Interviewer: The target is an HTH HARE-type domain-containing protein from Bacteroidota: MLNKLTLHEAIIEVLESKPGKKATTQEIASEINSKKLYIRKDKQQLPAYQVMMRTKLAKGRYHHLFDFMEPDIVKLKNIYTLK

The starting binder is a nanobody: QVQLVESGGGLVQAGDSLRLSCAASGRTDSTGTVGWFRQALGKEREFVAVIRLSDGRTYYTDSVKGRFTISRDNAKNTVYLQMNSLKPEDTAVYYCARSNMSTLYLPQLPELYRYWGQGTQVTVSS

Co-folded model of the target and the binder:
Amino acid sequence: MLNKLTLHEAIIEVLESKPGKKATTQEIASEINSKKLYIRKDKQQLPAYQVMMRTKLAKGRYHHLFDFMEPDIVKLKNIYTLK
Amino acid sequence: QVQLVESGGGLVQAGDSLRLSCAASGRTDSTGTVGWFRQALGKEREFVAVIRLSDGRTYYTDSVKGRFTISRDNAKNTVYLQMNSLKPEDTAVYYCARSNMSTLYLPQLPELYRYWGQGTQVTVSS
Repeated sequence: MLNKLTLHEAIIEVLESKPGKKATTQEIASEINSKKLYIRKDKQQLPAYQVMMRTKLAKGRYHHLFDFMEPDIVKLKNIYTLK
Repeated sequence: QVQLVESGGGLVQAGDSLRLSCAASGRTDSTGTVGWFRQALGKEREFVAVIRLSDGRTYYTDSVKGRFTISRDNAKNTVYLQMNSLKPEDTAVYYCARSNMSTLYLPQLPELYRYWGQGTQVTVSS
């Protein structure tokens, strides 16, 4: 079954509902797993380090969406809504 | 898999109205967001309006506020863009796009939309 969300979309969904739009990589992974927002091809639980890899690394592909605050906090970078 | 088809474009004069439709087919539900983007010749694609399908919450770019209205009919899997008081600067190819995300985080970023229509031309002459 194909995922409804990509991993970075699932991370956004989790963070949007959080106070300050931030959470630890473990909190994000746990919520993604419990709500099945993103399921790995091998069906294993999404580990926190994959959240870190997507948001902090990935050759900077997602740095316009996320701030990474050491050691393990991911925050949505800008919340801009057009009126 | 979702397919989007725009219709309703055409050639009109300044001050006229047009209504665009974005019909979705395939696996659809009443979740996610649908946005309209436009691209004028020689310019980058720009955000116009977005609607969240679950509750109908909308956002518009400043240049169309008060003139354009986005709406949805979930039973028909269709989103509409009513364009009133059209100006020559509204001339563009209009694209509808759909995201599976339920949040309206940065609705102006085309990369956050998974599915795109082929576009419909709107031309407004003076």

Where do they meet?

Designer: The binder's CDR3 loop covers a target helix bearing Glu9, Ile12, Glu13 and Glu16, and also reaches the target's Lys4, His64, Leu65, Leu76 and Tyr80. CDR1 and CDR2 add contacts with target Lys4 and Leu82, respectively. Numbering runs sequentially along each chain, without an antibody scheme. All structures and binding effects here are model predictions, so experiments might show something different.

Interviewer: What does Y105R/R114E do?

Designer: Binder Tyr105 rests against target Ile12 and Leu76 and hydrogen-bonds to the Leu65 backbone. Binder Arg114 bonds to the target's Lys4 backbone and forms a salt bridge with Glu9. The modelled interface deteriorates sharply, leaving no reliable placement for the nanobody. Plausibly, Glu114 repels target Glu9, while Arg105 brings charge to a hydrophobic patch.

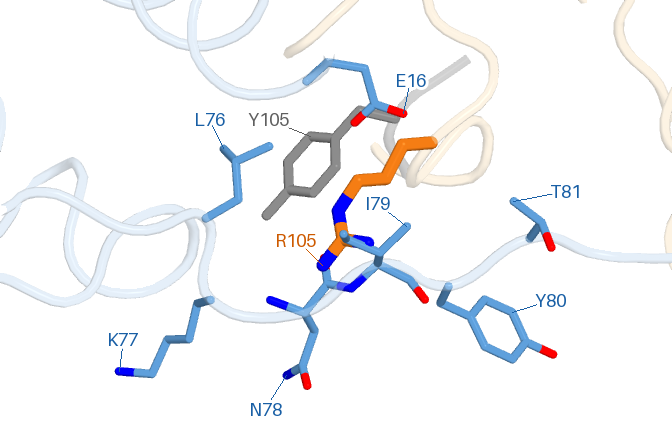
Y105R overlaid on the earlier pose near target Leu76 and Ile79, with the old side chain gray, the new one orange and target residues blue. In every panel, a dashed line is a polar contact in that particular model; a bond that most other predictions lack is treated as absent in the text.

Interviewer: And Q108F/E111D/L112F, again from the start?

Designer: Binder Gln108 lies against target Tyr80, Glu111 hydrogen-bonds to target His64, and Leu112 grazes the helix and target Leu65. Here the modelled interface deteriorates, and the docking is uncertain. Aspartate may be too short to reach His64, or the rings too bulky.

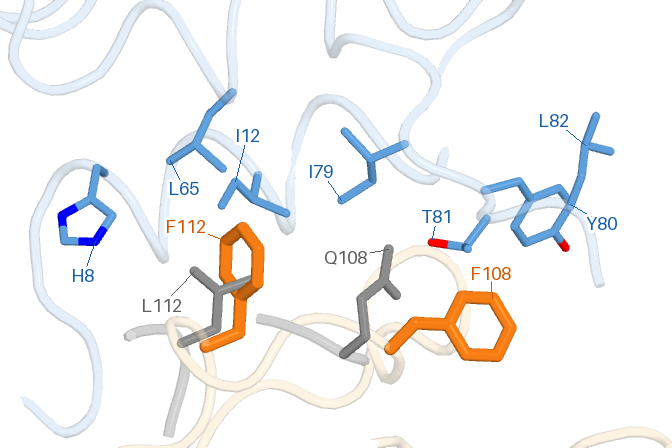
Q108F and L112F with target Ile12, Leu65 and Tyr80.

Interviewer: What about S102N/Y105H/R114Q?

Designer: Binder Ser102 hydrogen-bonds to target Glu13 through both backbone and side chain, while Tyr105 and Arg114 hold the contacts I described. The modelled interface deteriorates badly, with no dependable pose. Glutamine cannot form the salt bridge and histidine offers less hydrophobic surface, so either could contribute.

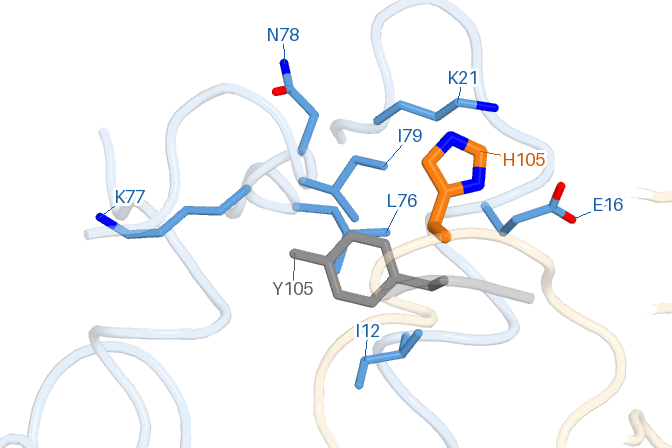
Y105H among target Ile12, Lys21 and Leu76.

Interviewer: How does Y59Q/M101F/S102D fare?

Designer: Binder Tyr59, in CDR2, touches target Leu82. Met101 lies across target Glu9, Ile12 and Glu13, beside Ser102's bonds to Glu13. There is a large deterioration in the modelled interface, and the new contacts are unresolved. Aspartate beside a glutamate suggests repulsion, though the rigid ring at 101 could also fit poorly.

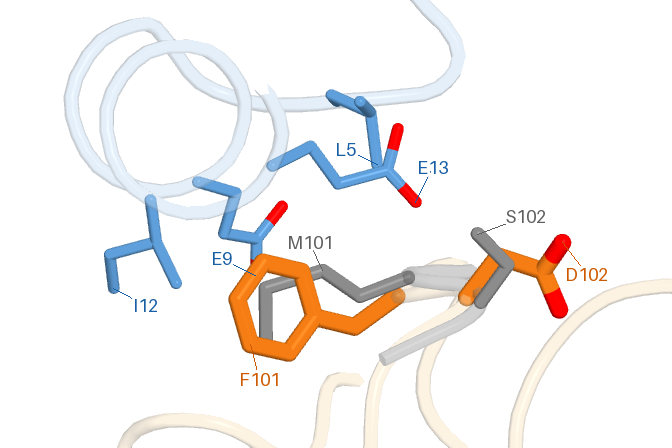
M101F and S102D beside target Glu9, Ile12 and Glu13.

Interviewer: What happens with N100R/M101L?

Designer: Binder Asn100 touches target Lys4 and bonds to its backbone, and Met101 sits on the helix. The modelled interface is essentially unchanged, so the start remains the running best. Leu101 keeps methionine's partners, apparently an adequate aliphatic substitute. Arg100 still touches Lys4 but without the bond, and binder Thr103 loses its backbone bond to target Glu13.

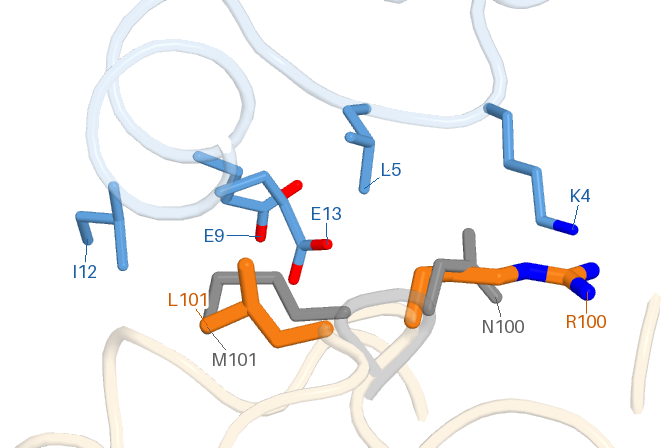
M101L and N100R with target Lys4, Glu9, Ile12 and Glu13.

Interviewer: And N100D/M101K at the same positions?

Designer: These replace the same contacts with target Lys4 and the helix. The modelled interface deteriorates severely, and no trustworthy pose emerges. Despite the surrounding glutamates, position 101 may need to cover target Ile12 more than to supply positive charge, although Asp100 could also be responsible.

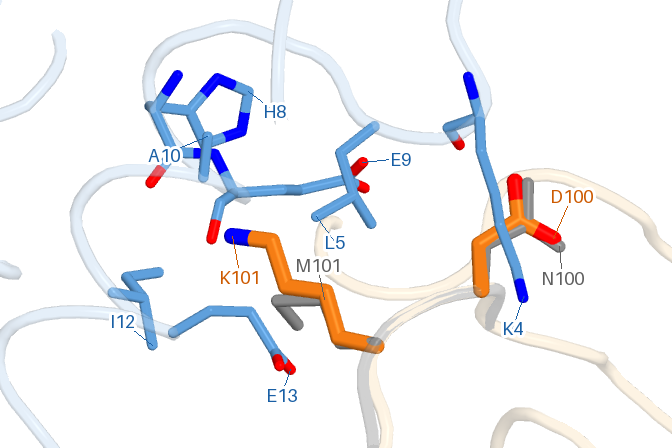
M101K and N100D overlaid on the earlier pose near target Lys4, Glu9 and Ile12.

Interviewer: What does Y59F/P107A give?

Designer: Binder Tyr59 leans on target Leu82, while Pro107 in CDR3 has no consistent partner. The modelled interface improves, making this the running best. Phe59 touches target Leu82 and Lys83, and Ala107 brushes Leu82. Binder Leu106 and Leu112 now settle against target Ile12, and Tyr105 reaches target Lys21. Removing proline may let the loop adjust, but the mutations are not tested separately.

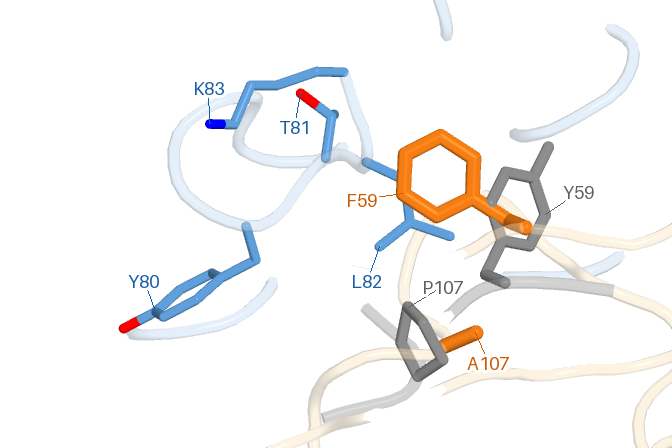
Y59F and P107A near target Tyr80, Leu82 and Lys83.

Interviewer: On that background, what about T31E/M101H/L109V?

Designer: Binder Thr31, in CDR1, hydrogen-bonds to target Lys4, Met101 covers the helix, and Leu109 contacts target Tyr80. This variant's modelled interface deteriorates greatly, and its placement is unclear. A polar ring at 101 and a shorter side chain at 109 might both weaken hydrophobic packing.

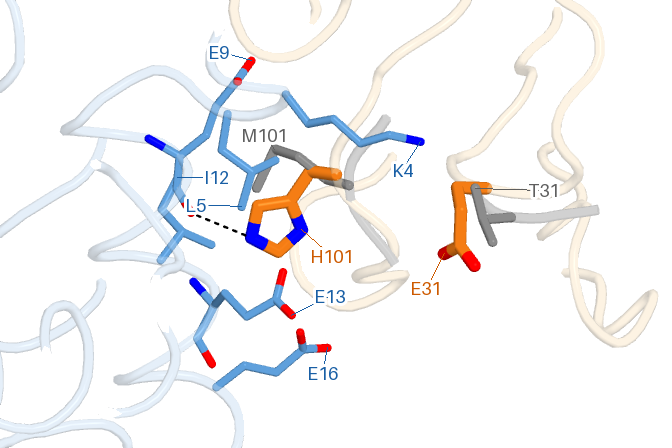
M101H and T31E with target Lys4, Ile12 and Glu13.

Interviewer: And Q108M/E111Y?

Designer: In the running best, Gln108 bonds to the target's Tyr80 backbone and touches Leu82, while Glu111 bonds to target His64. The modelled interface deteriorates. Tyr111 lies against target His64, Leu65 and Lys83, but Met108 only skims target Ile79, and binder Leu112 leaves target Ile12. The added packing seems not to repay the lost hydrogen bonds.

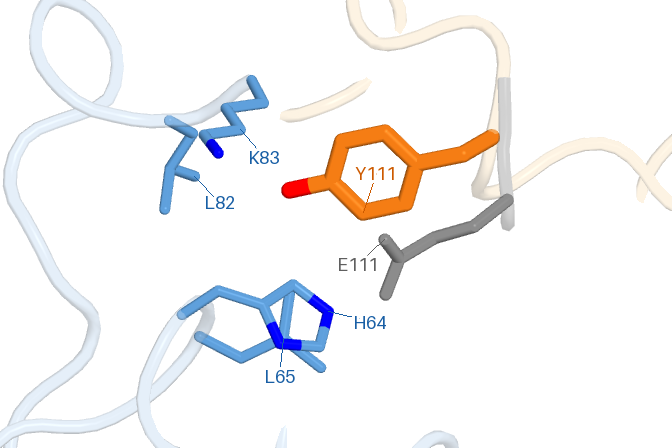
E111Y beside target His64, Leu65 and Lys83.

Interviewer: What comes of S102N/A107P?

Designer: Binder Ser102 now holds target Glu13 through its backbone alone, and Ala107 lightly touches target Leu82. The modelled interface holds about level, so the running best stays. Asn102 keeps the backbone bond, Pro107 has no regular contact, and the loop's recently gained packing reverts toward the starting arrangement. Asparagine looks tolerable, which points to positions 105 and 114 in the earlier S102N/Y105H/R114Q result.

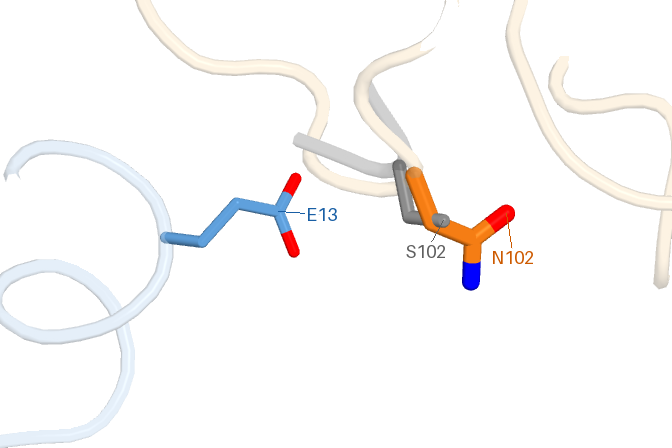
S102N beside target Glu13.

Interviewer: How about M101L/S102H/Q108A?

Designer: Binder Met101 and Ser102 sit on the helix, and Gln108 engages target Tyr80 and Leu82. The modelled interface improves greatly, and this becomes the running best. Leu101 preserves the helix contacts. His102 keeps the backbone bond to target Glu13 and adds packing and a side-chain bond. Ala108 nestles against Tyr80, and binder Phe59, Tyr105 and Leu109 gain contacts along target Asn78 to Tyr80, although Thr31 and Asn100 lose their bonds to target Lys4. Histidine's fuller grip and a closer approach allowed by alanine may both help.

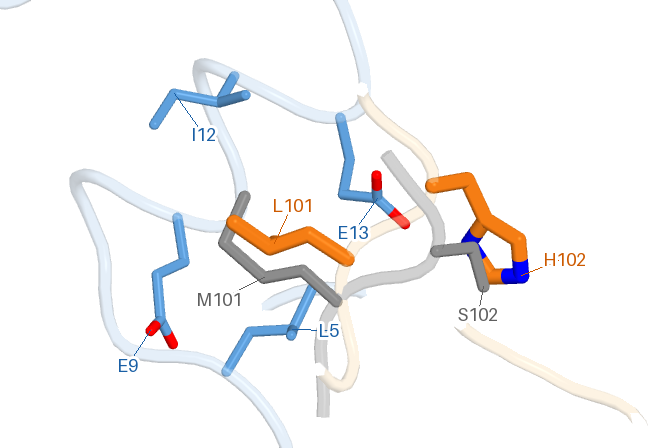
M101L and S102H with target Glu9, Ile12 and Glu13.

Interviewer: From there, what does Y105L/A107D do?

Designer: Binder Tyr105 lies against target Lys21, Leu76 and Asn78, while Ala107 just reaches target Tyr80. The modelled interface deteriorates steeply. Asp107 contacts Tyr80, but Leu105 makes only glancing contacts, and binder Leu101 and Thr103 come off target Ile12. Leucine probably cannot fill the tyrosine's space, though the added charge may matter too.

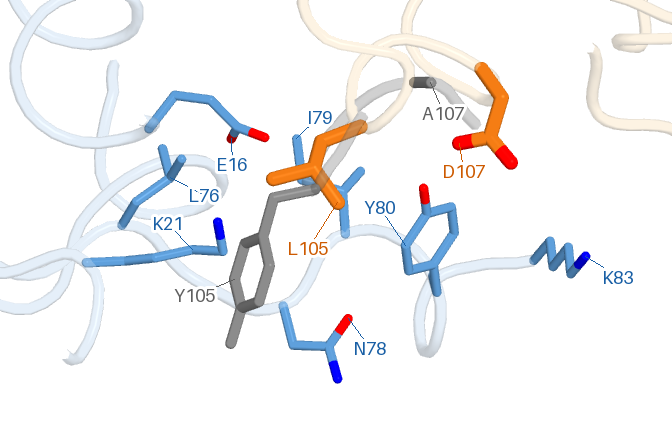
Y105L and A107D near target Lys21, Leu76, Ile79 and Tyr80.

Interviewer: And T103R/L112Y?

Designer: Binder Thr103 and Leu112 both touch target Ile12, and Thr103 also contacts and hydrogen-bonds to target Glu16. With both replaced, the modelled interface deteriorates heavily and has no credible pose. Arginine might seem suited to Glu16, but larger side chains probably crowd the space around Ile12.

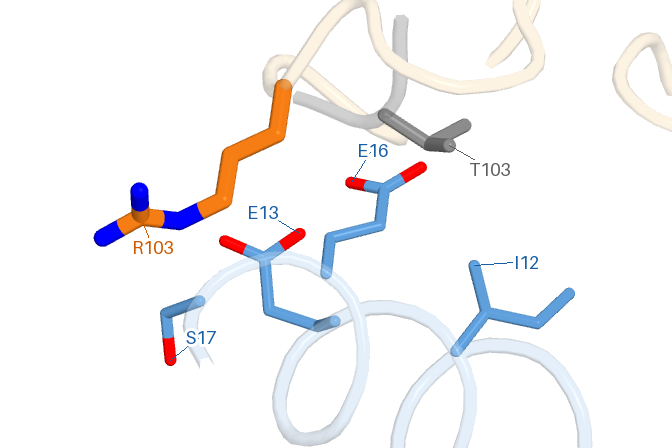
T103R beside target Ile12, Glu13 and Glu16.

Interviewer: What about F59Y/N100P?

Designer: Binder Phe59 rests on target Tyr80, and Asn100 on target Lys4. The modelled interface improves, and both mutations carry forward. Tyr59 stays on Tyr80, while Pro100 shifts to target Leu5. Binder Tyr105 gains a backbone-to-backbone hydrogen bond with target Ile79, which Ala108 now touches too, as Thr103 and Leu104 release target Glu16. Proline may restrain CDR3 in a shape suited to the target loop, though the restored hydroxyl at 59 could contribute.

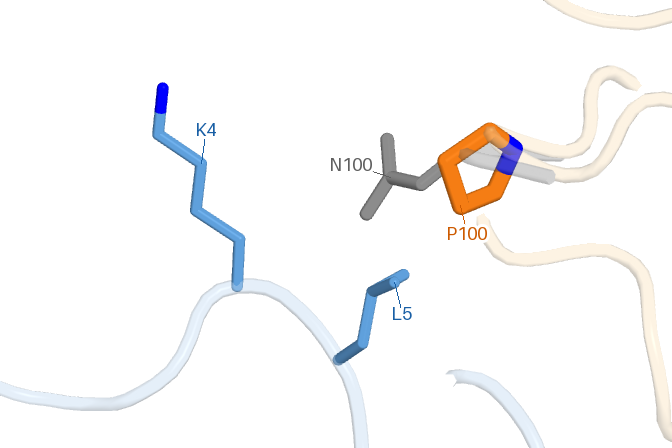
N100P with target Lys4 and Leu5.

Interviewer: How does S30N/H102S/A108N compare?

Designer: Binder Ser30 in CDR1 has no lasting contact, and His102 bonds to target Glu13. Ala108 touches target Ile79 and Tyr80, bonding to the latter through its own backbone. The modelled interface deteriorates sharply. Asn30 stays free and Ser102 keeps the Glu13 bonds, but Asn108 scarcely reaches Ile79, and binder Leu104 and Tyr105 lose their backbone bonds to that target loop. I suspect the larger residue at 108 pushes the loops apart.

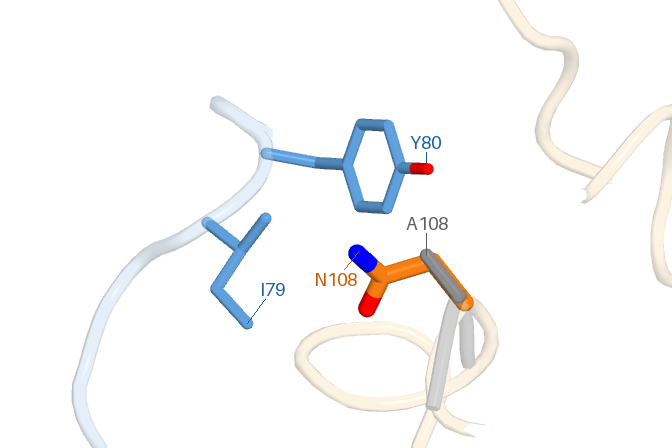
A108N beside target Ile79 and Tyr80.

Interviewer: What happens with Y59V/L112Y?

Designer: Binder Tyr59 contacts target Tyr80, and Leu112 contacts target Ile12. The modelled interface deteriorates by a wide margin, leaving the pose in doubt. Both variants containing Tyr112 fare poorly, which suggests crowding, but losing the aromatic ring at 59 is another possible cause.

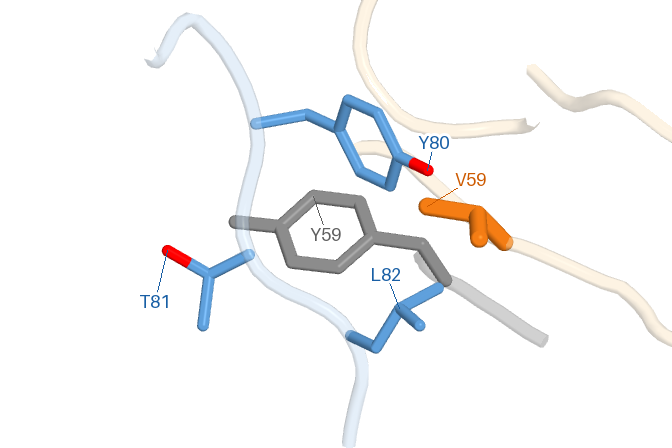
Y59V near target Tyr80 and Leu82.

Interviewer: And P100N/A108P?

Designer: Binder Pro100 touches target Leu5, while Ala108 sits against target Ile79 and Tyr80 with its backbone bond to Tyr80. The modelled interface deteriorates. Asn100 returns to target Lys4, and the contacts of Thr103 and Leu104 with target Glu16 reappear. Pro108 keeps the packing but loses the bond, possibly because proline lacks an amide hydrogen. Binder Tyr105 also loses its backbone bond to Ile79, consistent with Pro100 supporting that arrangement.

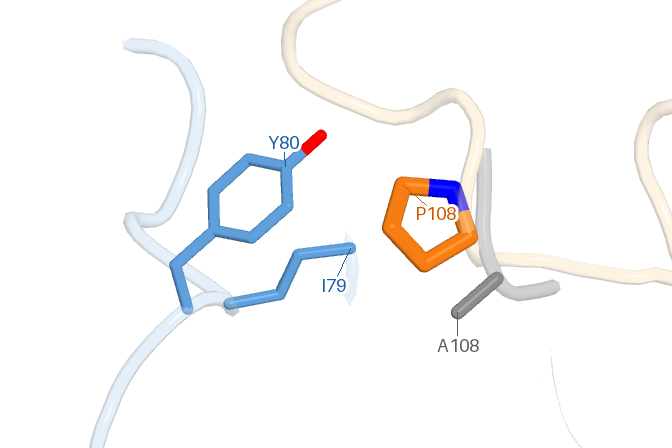
A108P beside target Ile79 and Tyr80.

Interviewer: Which design is best overall?

Designer: The one carrying N100P/M101L/S102H/P107A/Q108A, with position 59 back at tyrosine. Its modelled interface is confidently placed and greatly improved over the start.

Its sequence is: QVQLVESGGGLVQAGDSLRLSCAASGRTDSTGTVGWFRQALGKEREFVAVIRLSDGRTYYTDSVKGRFTISRDNAKNTVYLQMNSLKPEDTAVYYCARSPLHTLYLAALPELYRYWGQGTQVTVSS

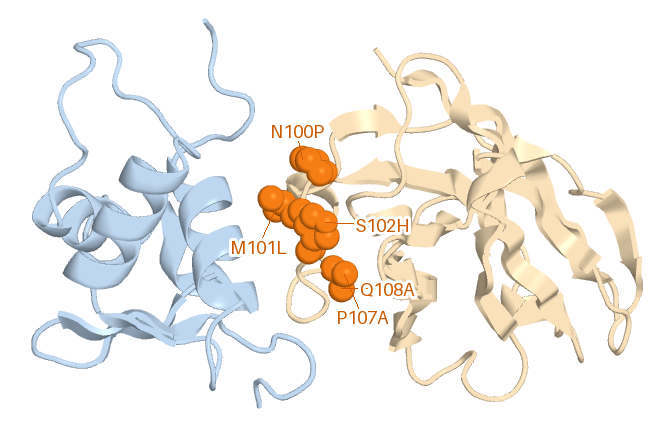
The whole final complex, with the target pale blue, the binder pale orange and side chains that differ from the start as orange spheres.

Interviewer: So what does this target want from a binder?

Designer: The predictions favor a CDR3 that covers target Ile12 with moderately sized, mostly hydrophobic side chains: Leu101, Thr103, Leu106 and Leu112. Polar partners surround that patch, with binder His102 bonding to target Glu13, Arg114 pairing with target Glu9, Glu111 bonding to target His64, and Arg52 in CDR2 pairing with target Glu16.

They also favor a close fit along target Leu76 to Tyr80. There the binder offers a large aromatic at 105, a small alanine at 108 and backbone hydrogen bonds from 104, 105 and 108, perhaps helped by proline at 100. Binder Tyr59 and framework Phe47 add aromatic packing against target Tyr80.

Since the mutations come in groups, the things to avoid are inferences. The predictions disfavor variants with charged or ring-bearing residues at 101, acids facing target Glu9 or Glu13, replacements for Tyr105, aromatics at 112, or more bulk than alanine at 108.